# Designing a minibinder for an odorant-binding protein

A lone tryptophan sits among the methionines, leucines and other largely nonpolar residues of this site on an odorant-binding protein from mealybugs (Pseudococcidae). The binder, 65 residues long, meets it with two helices and a trailing loop.

Target sequence: MAHIFKIVTVYILGFMYSVNGESKLMSIMIENLMDCMAQAPENFSLDVCQEMLRDGNDNSLVKYDSCKCLGACTSKKLGIMDANGIGVKSKVEEYIAQLDNEVWRNEAIKILKKCADTPGKNCDLSYNFMVCTMENSSLVRDFVKAMTSGDKSKEEN

Starting binder: MDLRLSREERRERLERYVSRFLEFMMRFLRKTFGDGGESSEDLPKPAEDFFIFLFLFFGPLFFSD

In silico complex, binder last:
Amino acid sequence: MAHIFKIVTVYILGFMYSVNGESKLMSIMIENLMDCMAQAPENFSLDVCQEMLRDGNDNSLVKYDSCKCLGACTSKKLGIMDANGIGVKSKVEEYIAQLDNEVWRNEAIKILKKCADTPGKNCDLSYNFMVCTMENSSLVRDFVKAMTSGDKSKEEN
Amino acid sequence: MDLRLSREERRERLERYVSRFLEFMMRFLRKTFGDGGESSEDLPKPAEDFFIFLFLFFGPLFFSD
Repeated sequence: MAHIFKIVTVYILGFMYSVNGESKLMSIMIENLMDCMAQAPENFSLDVCQEMLRDGNDNSLVKYDSCKCLGACTSKKLGIMDANGIGVKSKVEEYIAQLDNEVWRNEAIKILKKCADTPGKNCDLSYNFMVCTMENSSLVRDFVKAMTSGDKSKEEN
Repeated sequence: MDLRLSREERRERLERYVSRFLEFMMRFLRKTFGDGGESSEDLPKPAEDFFIFLFLFFGPLFFSD
């Protein structure tokens, strides 16, 4: 009965409609991000946060603290980080199991296996997990490089 | 600035960023895995799975203006 027509045509625009688990999950993630951004300082900018993805960027600067905390906020709303700021591996595994694509699911399993013991709490944990992910996935590094290469995506930066 | 009036306006901006991000993701996936054909490019599920995958490990750091 619950038909999955949202994926077909207006899927991107229609994820606000009642749909499968994946469309619903993506919609939940976006809603959680909005809620977390509403708590951010007014001068907060996602463009500042994207600087953290560049090679050689000094991610320890104070201006990036709200970016790390945004990650912790969204992780807590998804349940992959608990109220004490500790990662919840079983919940991450639950989300990984919902990925239908075998390549992403296997990559996610590999990353979690390597990064489950990432140190830190709350905002620091969110950041350290991102770093560990990039260290342990060439797929993710290639994507980040493509995304951060602007007008030089074909060339080495 | 402005009016920060409306949750709807903030959502609309974010949804535009997400849409552009998804288009970029689809181009990236096409280049990286080859298209093997055209059928996988027409399915939004691989892009949704990749978004979920990235969000789990990176959170929202990918979105920018």

Every structure here is a model, and every verdict on binding is computed rather than measured. Each variant is built on the best design so far and compared with it. Substitutions always belong to the binder.

## The second helix and its neighbors

The binder's Phe50 rests on the target's Trp104 and Phe143, and its Phe55 on Met29, Thr74 and Leu78. What happens to binding with F50I and F55Y?

It probably deteriorates. Ile50 keeps Trp104 but loses Phe143, while Tyr55 retains its partners and adds a hydrogen bond to Met29's backbone. Either the shorter side chain or a hydroxyl in nonpolar surroundings could be responsible.

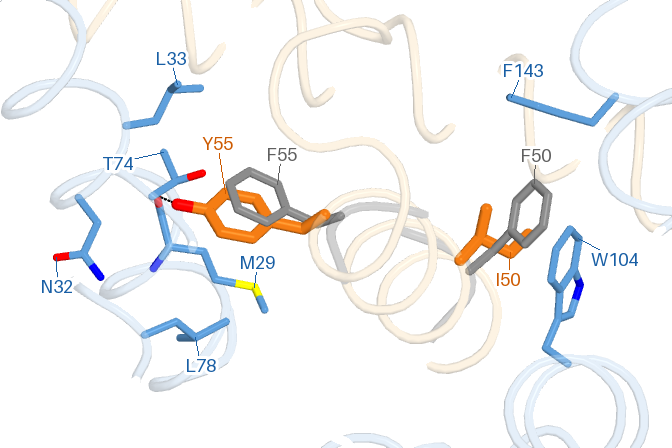
F50I and F55Y near Trp104, Phe143 and Met29, with old side chains gray, new ones orange and target residues blue. Throughout, dashed lines are the polar contacts of just the one model drawn; a bond that most other predictions lack is treated as absent in the text.

The binder's Phe57 reaches the target's Ala108, Ile111, Phe129 and Thr133. Which way does affinity move with F57V?

Downward, in the prediction. Valine touches only Thr133, and the binder shifts, losing salt bridges from Arg7 and Lys45. It seems too short for this pocket.

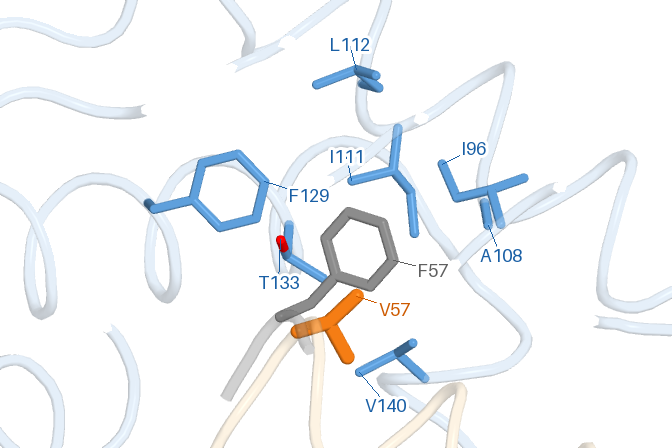
F57V among the target's Ala108, Ile111, Phe129 and Thr133.

The binder's Arg11 pairs with the target's Glu31 and touches Met34, while its Phe53 lies against Glu107, Ala108, Ile111 and Val140. Does a variant with R11E and F53H outperform the best design so far?

No, it is predicted to underperform, and the model cannot place it reliably. Charge repulsion near Glu31 and a polar ring in a greasy patch are both plausible causes.

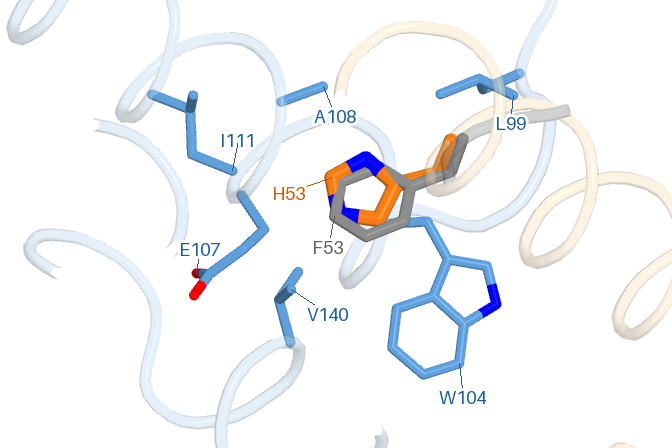
F53H near the target's Glu107, Ala108, Ile111 and Val140.

The binder's Pro46 makes a backbone hydrogen bond to Trp104, and Phe57 occupies the pocket by Ile111 and Phe129. Tighter or looser binding after P46K and F57M?

Much tighter, the model predicts, and both substitutions are carried forward. Lys46 lies against Trp104, which gains a hydrogen bond from the binder's Asp49. Met57 extends to the target's Ile96 and Leu112 and bonds to Thr133 through backbone. A long, flexible chain may fit this pocket better than a rigid ring, though either substitution could supply the gain.

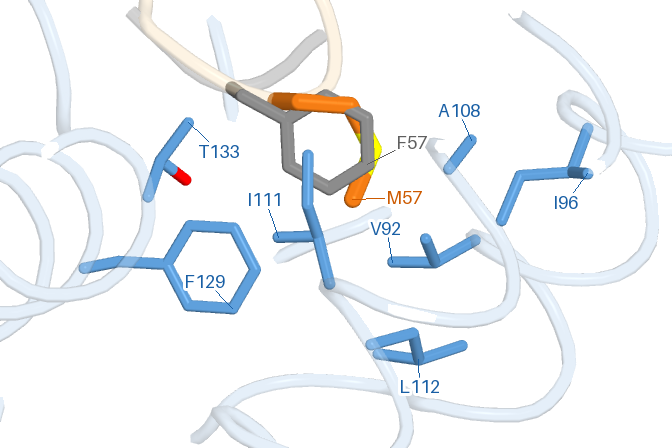
F57M with the target's Ile96, Ile111, Leu112, Phe129 and Thr133.

## The first helix and the trailing loop

The binder's Arg11 now rests on the target's Met34, and its Phe24 spans Phe143, Ala146 and Met147. Would R11H and F24M make the binder better?

Probably not; predicted binding is weaker. His11 only grazes Met34, Met24 keeps just Met147, and Asp49 loses its bond to Trp104. Thinner packing at either position could explain it.

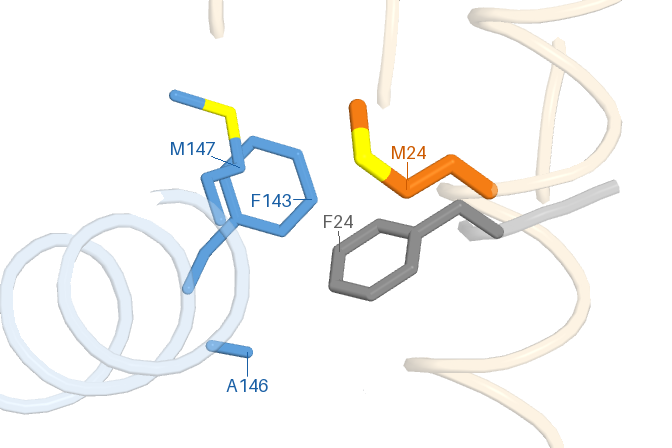
F24M beside the target's Phe143, Ala146 and Met147.

In the loop, the binder's Leu61 touches the target's Cys49, Cys67 and Met130. Does L61H do anything to binding?

Not really; it is predicted to be neutral, so leucine stays. Histidine trades Cys49 for Met52 and bonds to Cys67's backbone, while the binder's Phe62 loses a backbone bond to Gln50. The gains and losses may cancel.

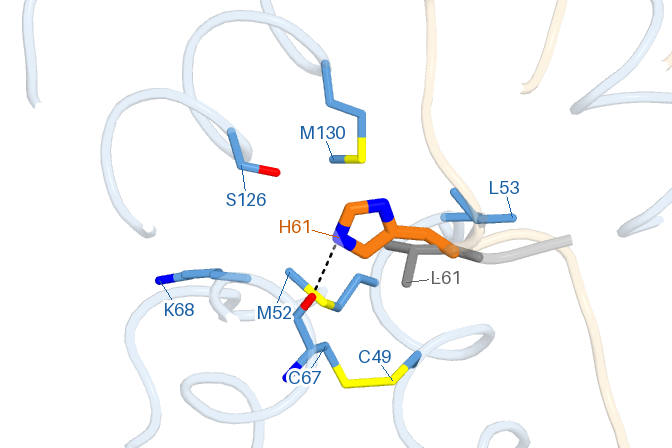
L61H near the target's Cys49, Met52, Cys67 and Met130.

The binder's Tyr17 and Thr32 have no lasting target contact, Ile52 meets the target's Leu25, Met26, Met29 and Leu99, and Leu61 sits by Cys67. What becomes of binding with Y17R, T32R, I52V and L61R?

It probably improves, and all four are kept. Arg32 forms a salt bridge with the target's Asp142, and Arg61 keeps leucine's partners while bonding to Cys67's backbone. Val52 preserves isoleucine's contacts, and Arg17 brushes Leu46. The new polar links may help, but none is tested alone.

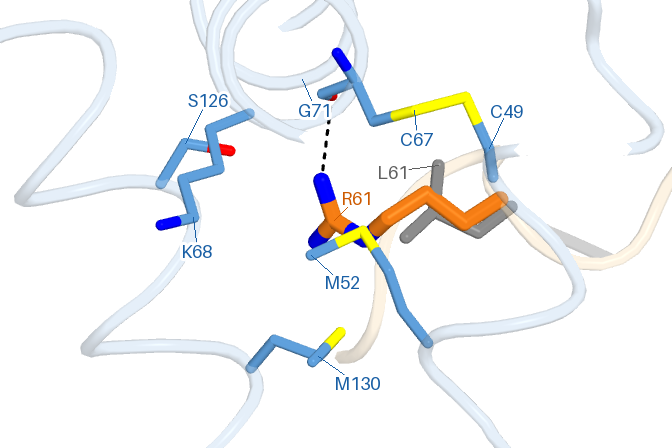
L61R with the target's Cys49, Cys67 and Met130.

The binder's Arg27, in the first helix, only skims the target's Lys154. Where does affinity go with R27P?

Sharply downward in the prediction, with no dependable bound arrangement. Arginine offers little contact to lose, so the likely cause is structural: proline lacks the backbone hydrogen a helix needs.

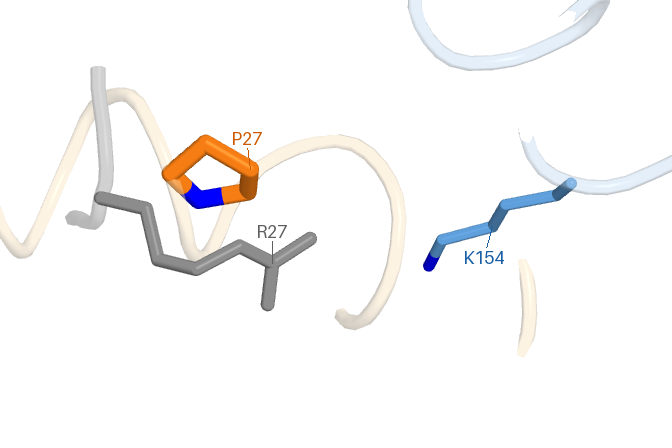
R27P near the target's Lys154, with the variant laid onto the earlier design's pose.

## Around Leu139 and Phe143

The binder's Leu3 touches the target's Glu42, and Arg32 pairs with Asp142. Phe50 spans Trp104, Leu139 and Phe143, and Met57 fills the Ile111 pocket. Does a variant with L3N, R32W, F50V and M57V beat the best design so far?

No, it is predicted to fall far behind. Asn3 makes no lasting contact, Trp32 gives up the salt bridge, Val50 keeps only Trp104, and Val57 only Thr133. The blame cannot be divided, but the short side chains at 50 and 57 echo earlier losses.

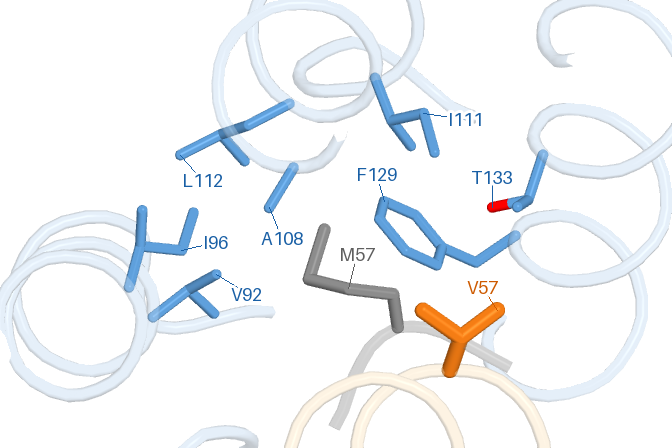
M57V among the target's Ile96, Ile111, Leu112, Phe129 and Thr133.

The binder's Met25 leans on the target's Phe143. Is binding tighter or looser after M25A?

Tighter, by prediction, and alanine is carried forward. It hardly reaches Phe143, but the binder's Leu54 gains contact with Val140, and its Arg10 with Met34. Removing bulk may let neighbors settle, although the contacts do not clearly explain the gain.

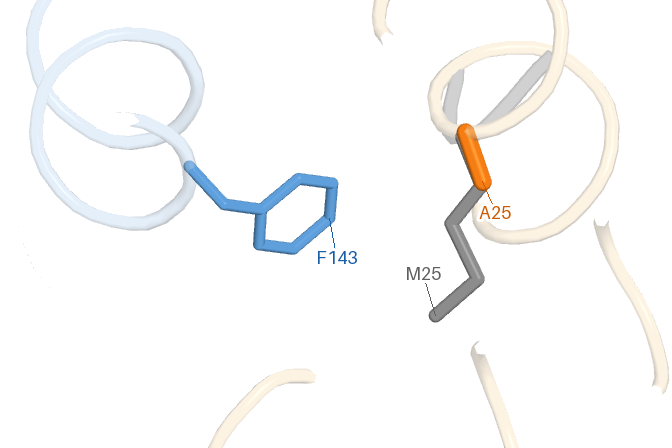
M25A beside the target's Phe143.

## The ends of the chain

The binder's Met1 has no regular partner, and its Asp65 lies near the target's similarly charged Asp151. Would M1N and D65L improve the binder?

Probably not; predicted binding looks unchanged, and neither is kept. Neither new residue holds a target contact. The apparent repulsion is gone, but it may cost little at a mobile chain end.

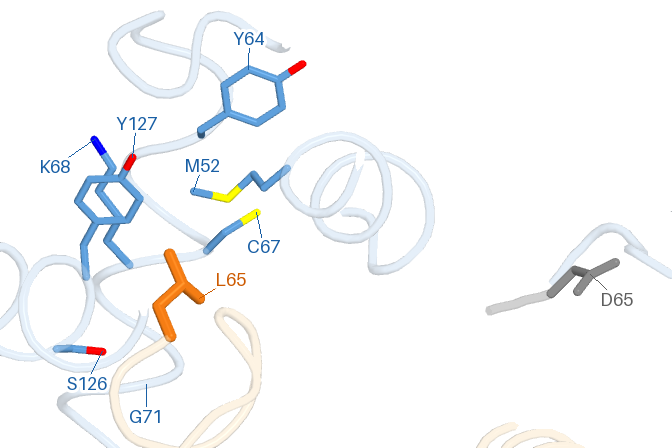
D65L with the target's Met52, Tyr64 and Cys67, the old binder laid onto the new pose.

The binder's Leu3 now has no stable target contact. Does L3S make any difference?

Not in predicted binding, so leucine remains. Serine brushes the target's Glu42, and Met1 forms a backbone hydrogen bond with that residue, apparently too peripheral to matter.

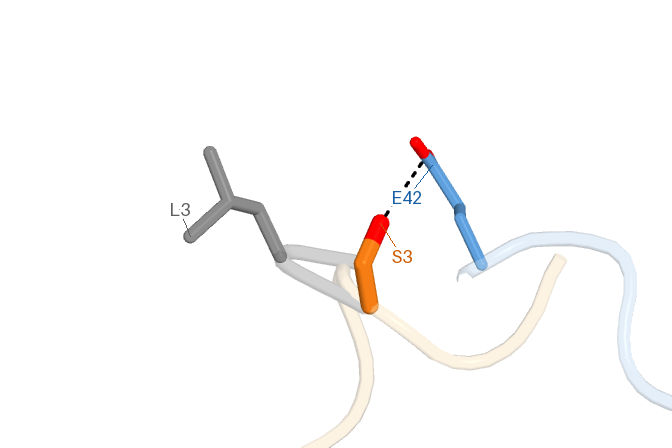
L3S near the target's Glu42.

## From the central pocket to the loop

The binder's Arg32 meets the target's Leu139 and Asp142, Lys45 grazes Asp100, and Lys46 rests on Trp104. Phe55 contacts Met29, Leu33, Thr74 and Leu78. How does binding respond to R32L, K45Y, K46F and F55V?

It probably deteriorates badly. Leu32 loses the salt bridge, Tyr45 finds no partner, and Val55 retains only Met29. Phe46 touches Asn101 and makes a backbone bond to Trp104, but Asp49's bond to that tryptophan disappears. Lost packing and lost charge pairing may both contribute.

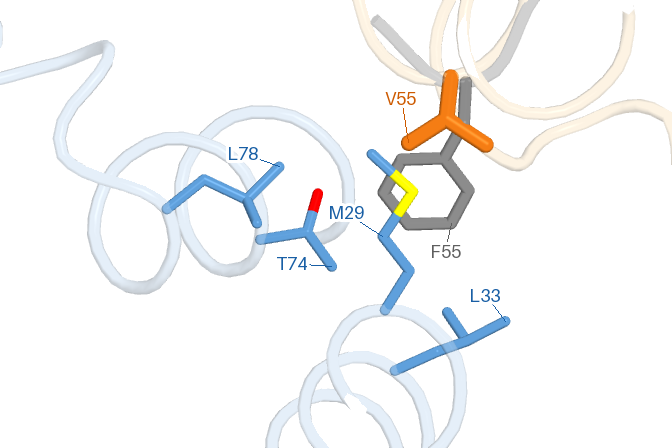
F55V with the target's Met29, Leu33, Thr74 and Leu78.

The binder's Phe58 nestles among the target's Leu53, Met130, Met134, Val140 and Val144, while Arg61 touches Met130 and bonds to Cys67's backbone. In which direction do F58Y and R61H move affinity?

Nowhere; the prediction stays put, and neither is adopted. Tyr58 keeps the same partners, suggesting room for a hydroxyl. His61 preserves the backbone bond.

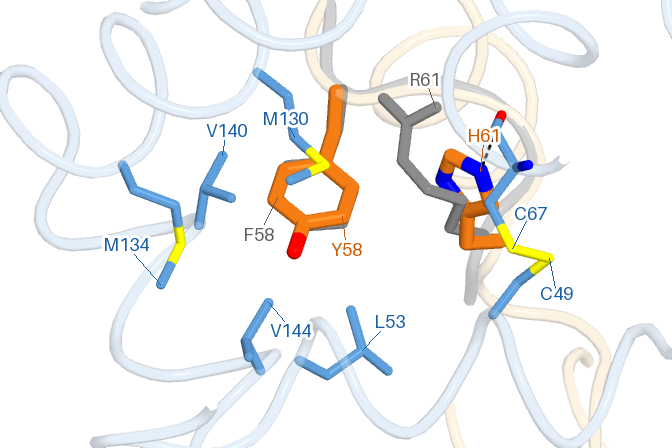
F58Y and R61H near the target's Leu53, Cys67, Met130 and Met134.

With the binder's Arg61 still against Cys67 and Met130, does R61H alone outperform the best design so far?

No, they are predicted to perform alike, and arginine stays. Histidine leaves Met130 for the target's Cys49 and Met52 but still bonds to Cys67, so it seems an adequate stand-in. This also suggests that F58Y is roughly neutral.

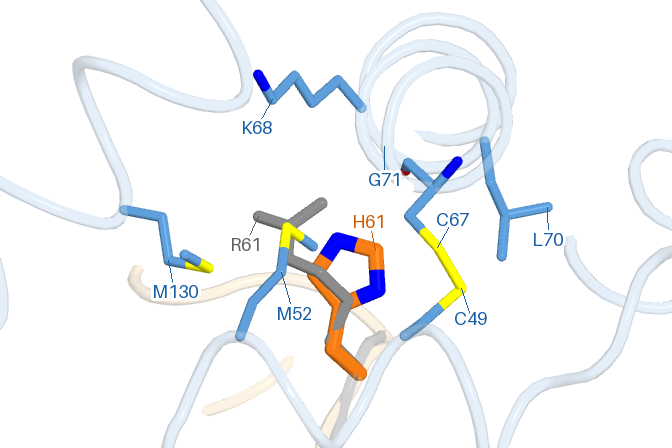
R61H among the target's Cys49, Met52, Cys67 and Met130.

The binder's Leu14 touches the target's Leu33 and Met34, and Phe28 covers Leu139, Asp142, Phe143 and Ala146. Arg61 bonds to Cys67, and Ser64 skims Asp47, Gln50 and Asp151. Tighter or looser with L14F, F28M, R61E and S64Y?

Far looser, the model predicts. Phe14 adds Ile30 and Met37, and Tyr64 settles on Gln50. However, Met28 loses Leu139 and Asp142, and Glu61 loses the Cys67 bond, as expected if that bond needs a hydrogen donor. These losses may outweigh the added packing, or the larger rings may crowd the fit.

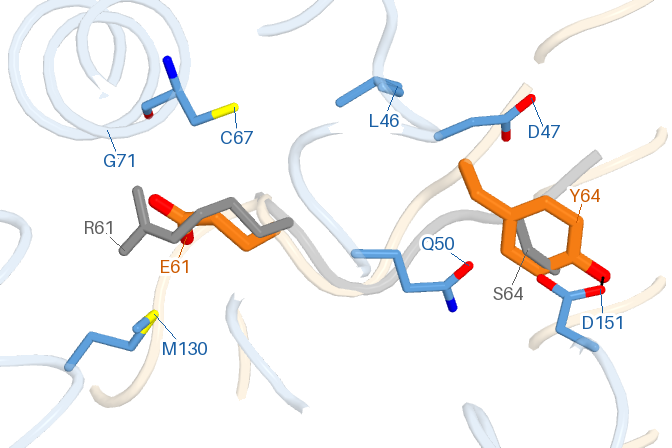
R61E and S64Y near the target's Asp47, Gln50, Cys67 and Met130.

## Between Trp104 and Phe143

The binder's Leu54 sits against the target's Val140 and Phe143. Would L54H give a better binder?

Probably not; predicted binding weakens. Histidine loses Val140 and scarcely meets Phe143, while the binder's Phe50 loses Leu139 and Asp49 its bond to Trp104. A polar ring seems ill suited to this nonpolar spot.

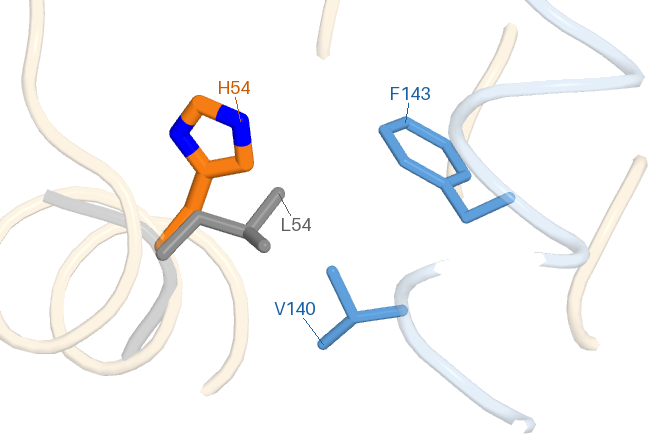
L54H beside the target's Val140 and Phe143.

The binder's Leu3 lacks a partner, while Asp49 touches the target's Leu99 and bonds to Trp104 and the backbones of Asp100 and Asn101. Do L3S and D49E change binding at all?

Not really; the pair is predicted to be neutral and is not kept. Ser3 stays unengaged. Glu49 keeps the bonds to the target's backbone but loses Trp104, which gains a backbone bond from Lys46. That exchange may compensate.

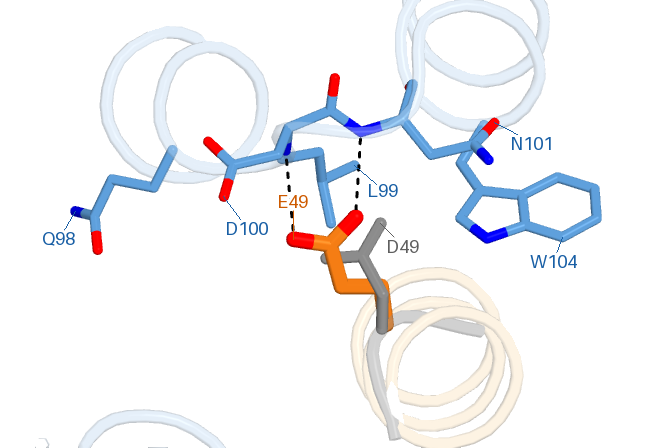
D49E with the target's Leu99, Asp100, Asn101 and Trp104.

The binder's Phe28 covers the target's Leu139, Asp142, Phe143 and Ala146, and its Phe33 touches Val103, Trp104 and Leu139. What happens to binding with F28Q and F33M?

It probably deteriorates sharply. Gln28 keeps only Phe143 and Ala146, Met33 makes no lasting contact, and Lys46 and Asp49 lose their links to Trp104. The broad rings may together hold this edge in place.

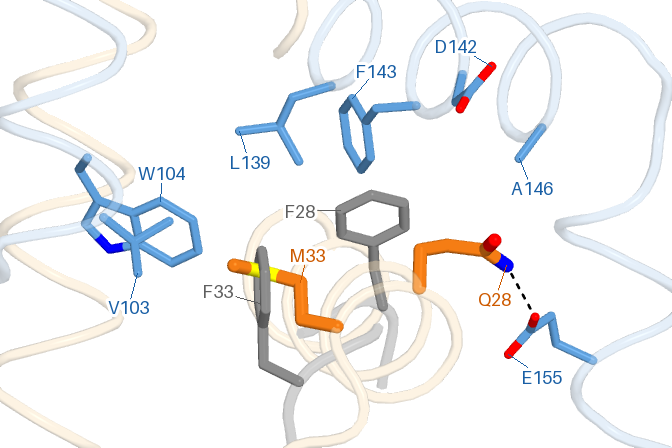
F28Q and F33M near the target's Val103, Trp104, Leu139 and Phe143.

## What the target asks of a binder

The best design overall carries Y17R, M25A, T32R, P46K, I52V, F57M and L61R. Its modeled interface is confident, and it is predicted to bind far better than the start.

Final binder: MDLRLSREERRERLERRVSRFLEFAMRFLRKRFGDGGESSEDLPKKAEDFFVFLFLMFGPRFFSD

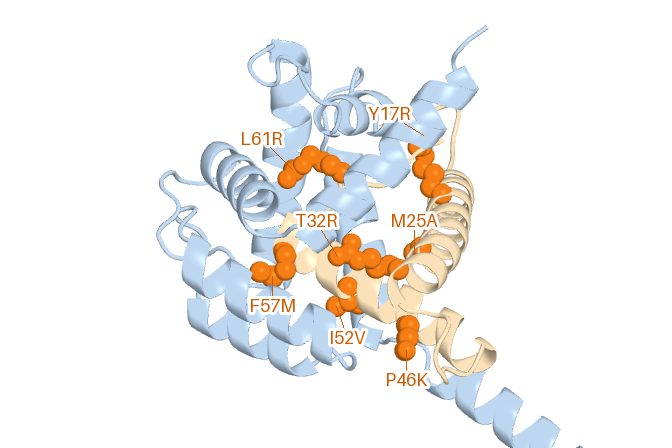
The final complex, with the target pale blue, the binder pale orange and side chains that differ from the start as orange spheres.

The predictions favor a large nonpolar core on the binder's second helix: phenylalanine at 50, 53 and 55, leucine at 54, phenylalanine or tyrosine at 58, and methionine at 57 reaching toward the target's Ile96 and Leu112. On the first helix they favor phenylalanines at 24, 28 and 33, covering the target from Trp104 to Met147, with a small alanine at 25. Many of these preferences rest on substitutions made together.

Around that core, the favored design has Lys46 against Trp104, an acidic residue at 49 bonding to the target's backbone, and Arg32 paired with Asp142. Position 61 accepts arginine or histidine, and leucine matches histidine in an earlier design. The chain ends appear to matter little.

The predictions argue against short side chains at 50, 55 and 57, histidine in the nonpolar core, proline within the first helix and, less certainly, glutamate at 11 or 61.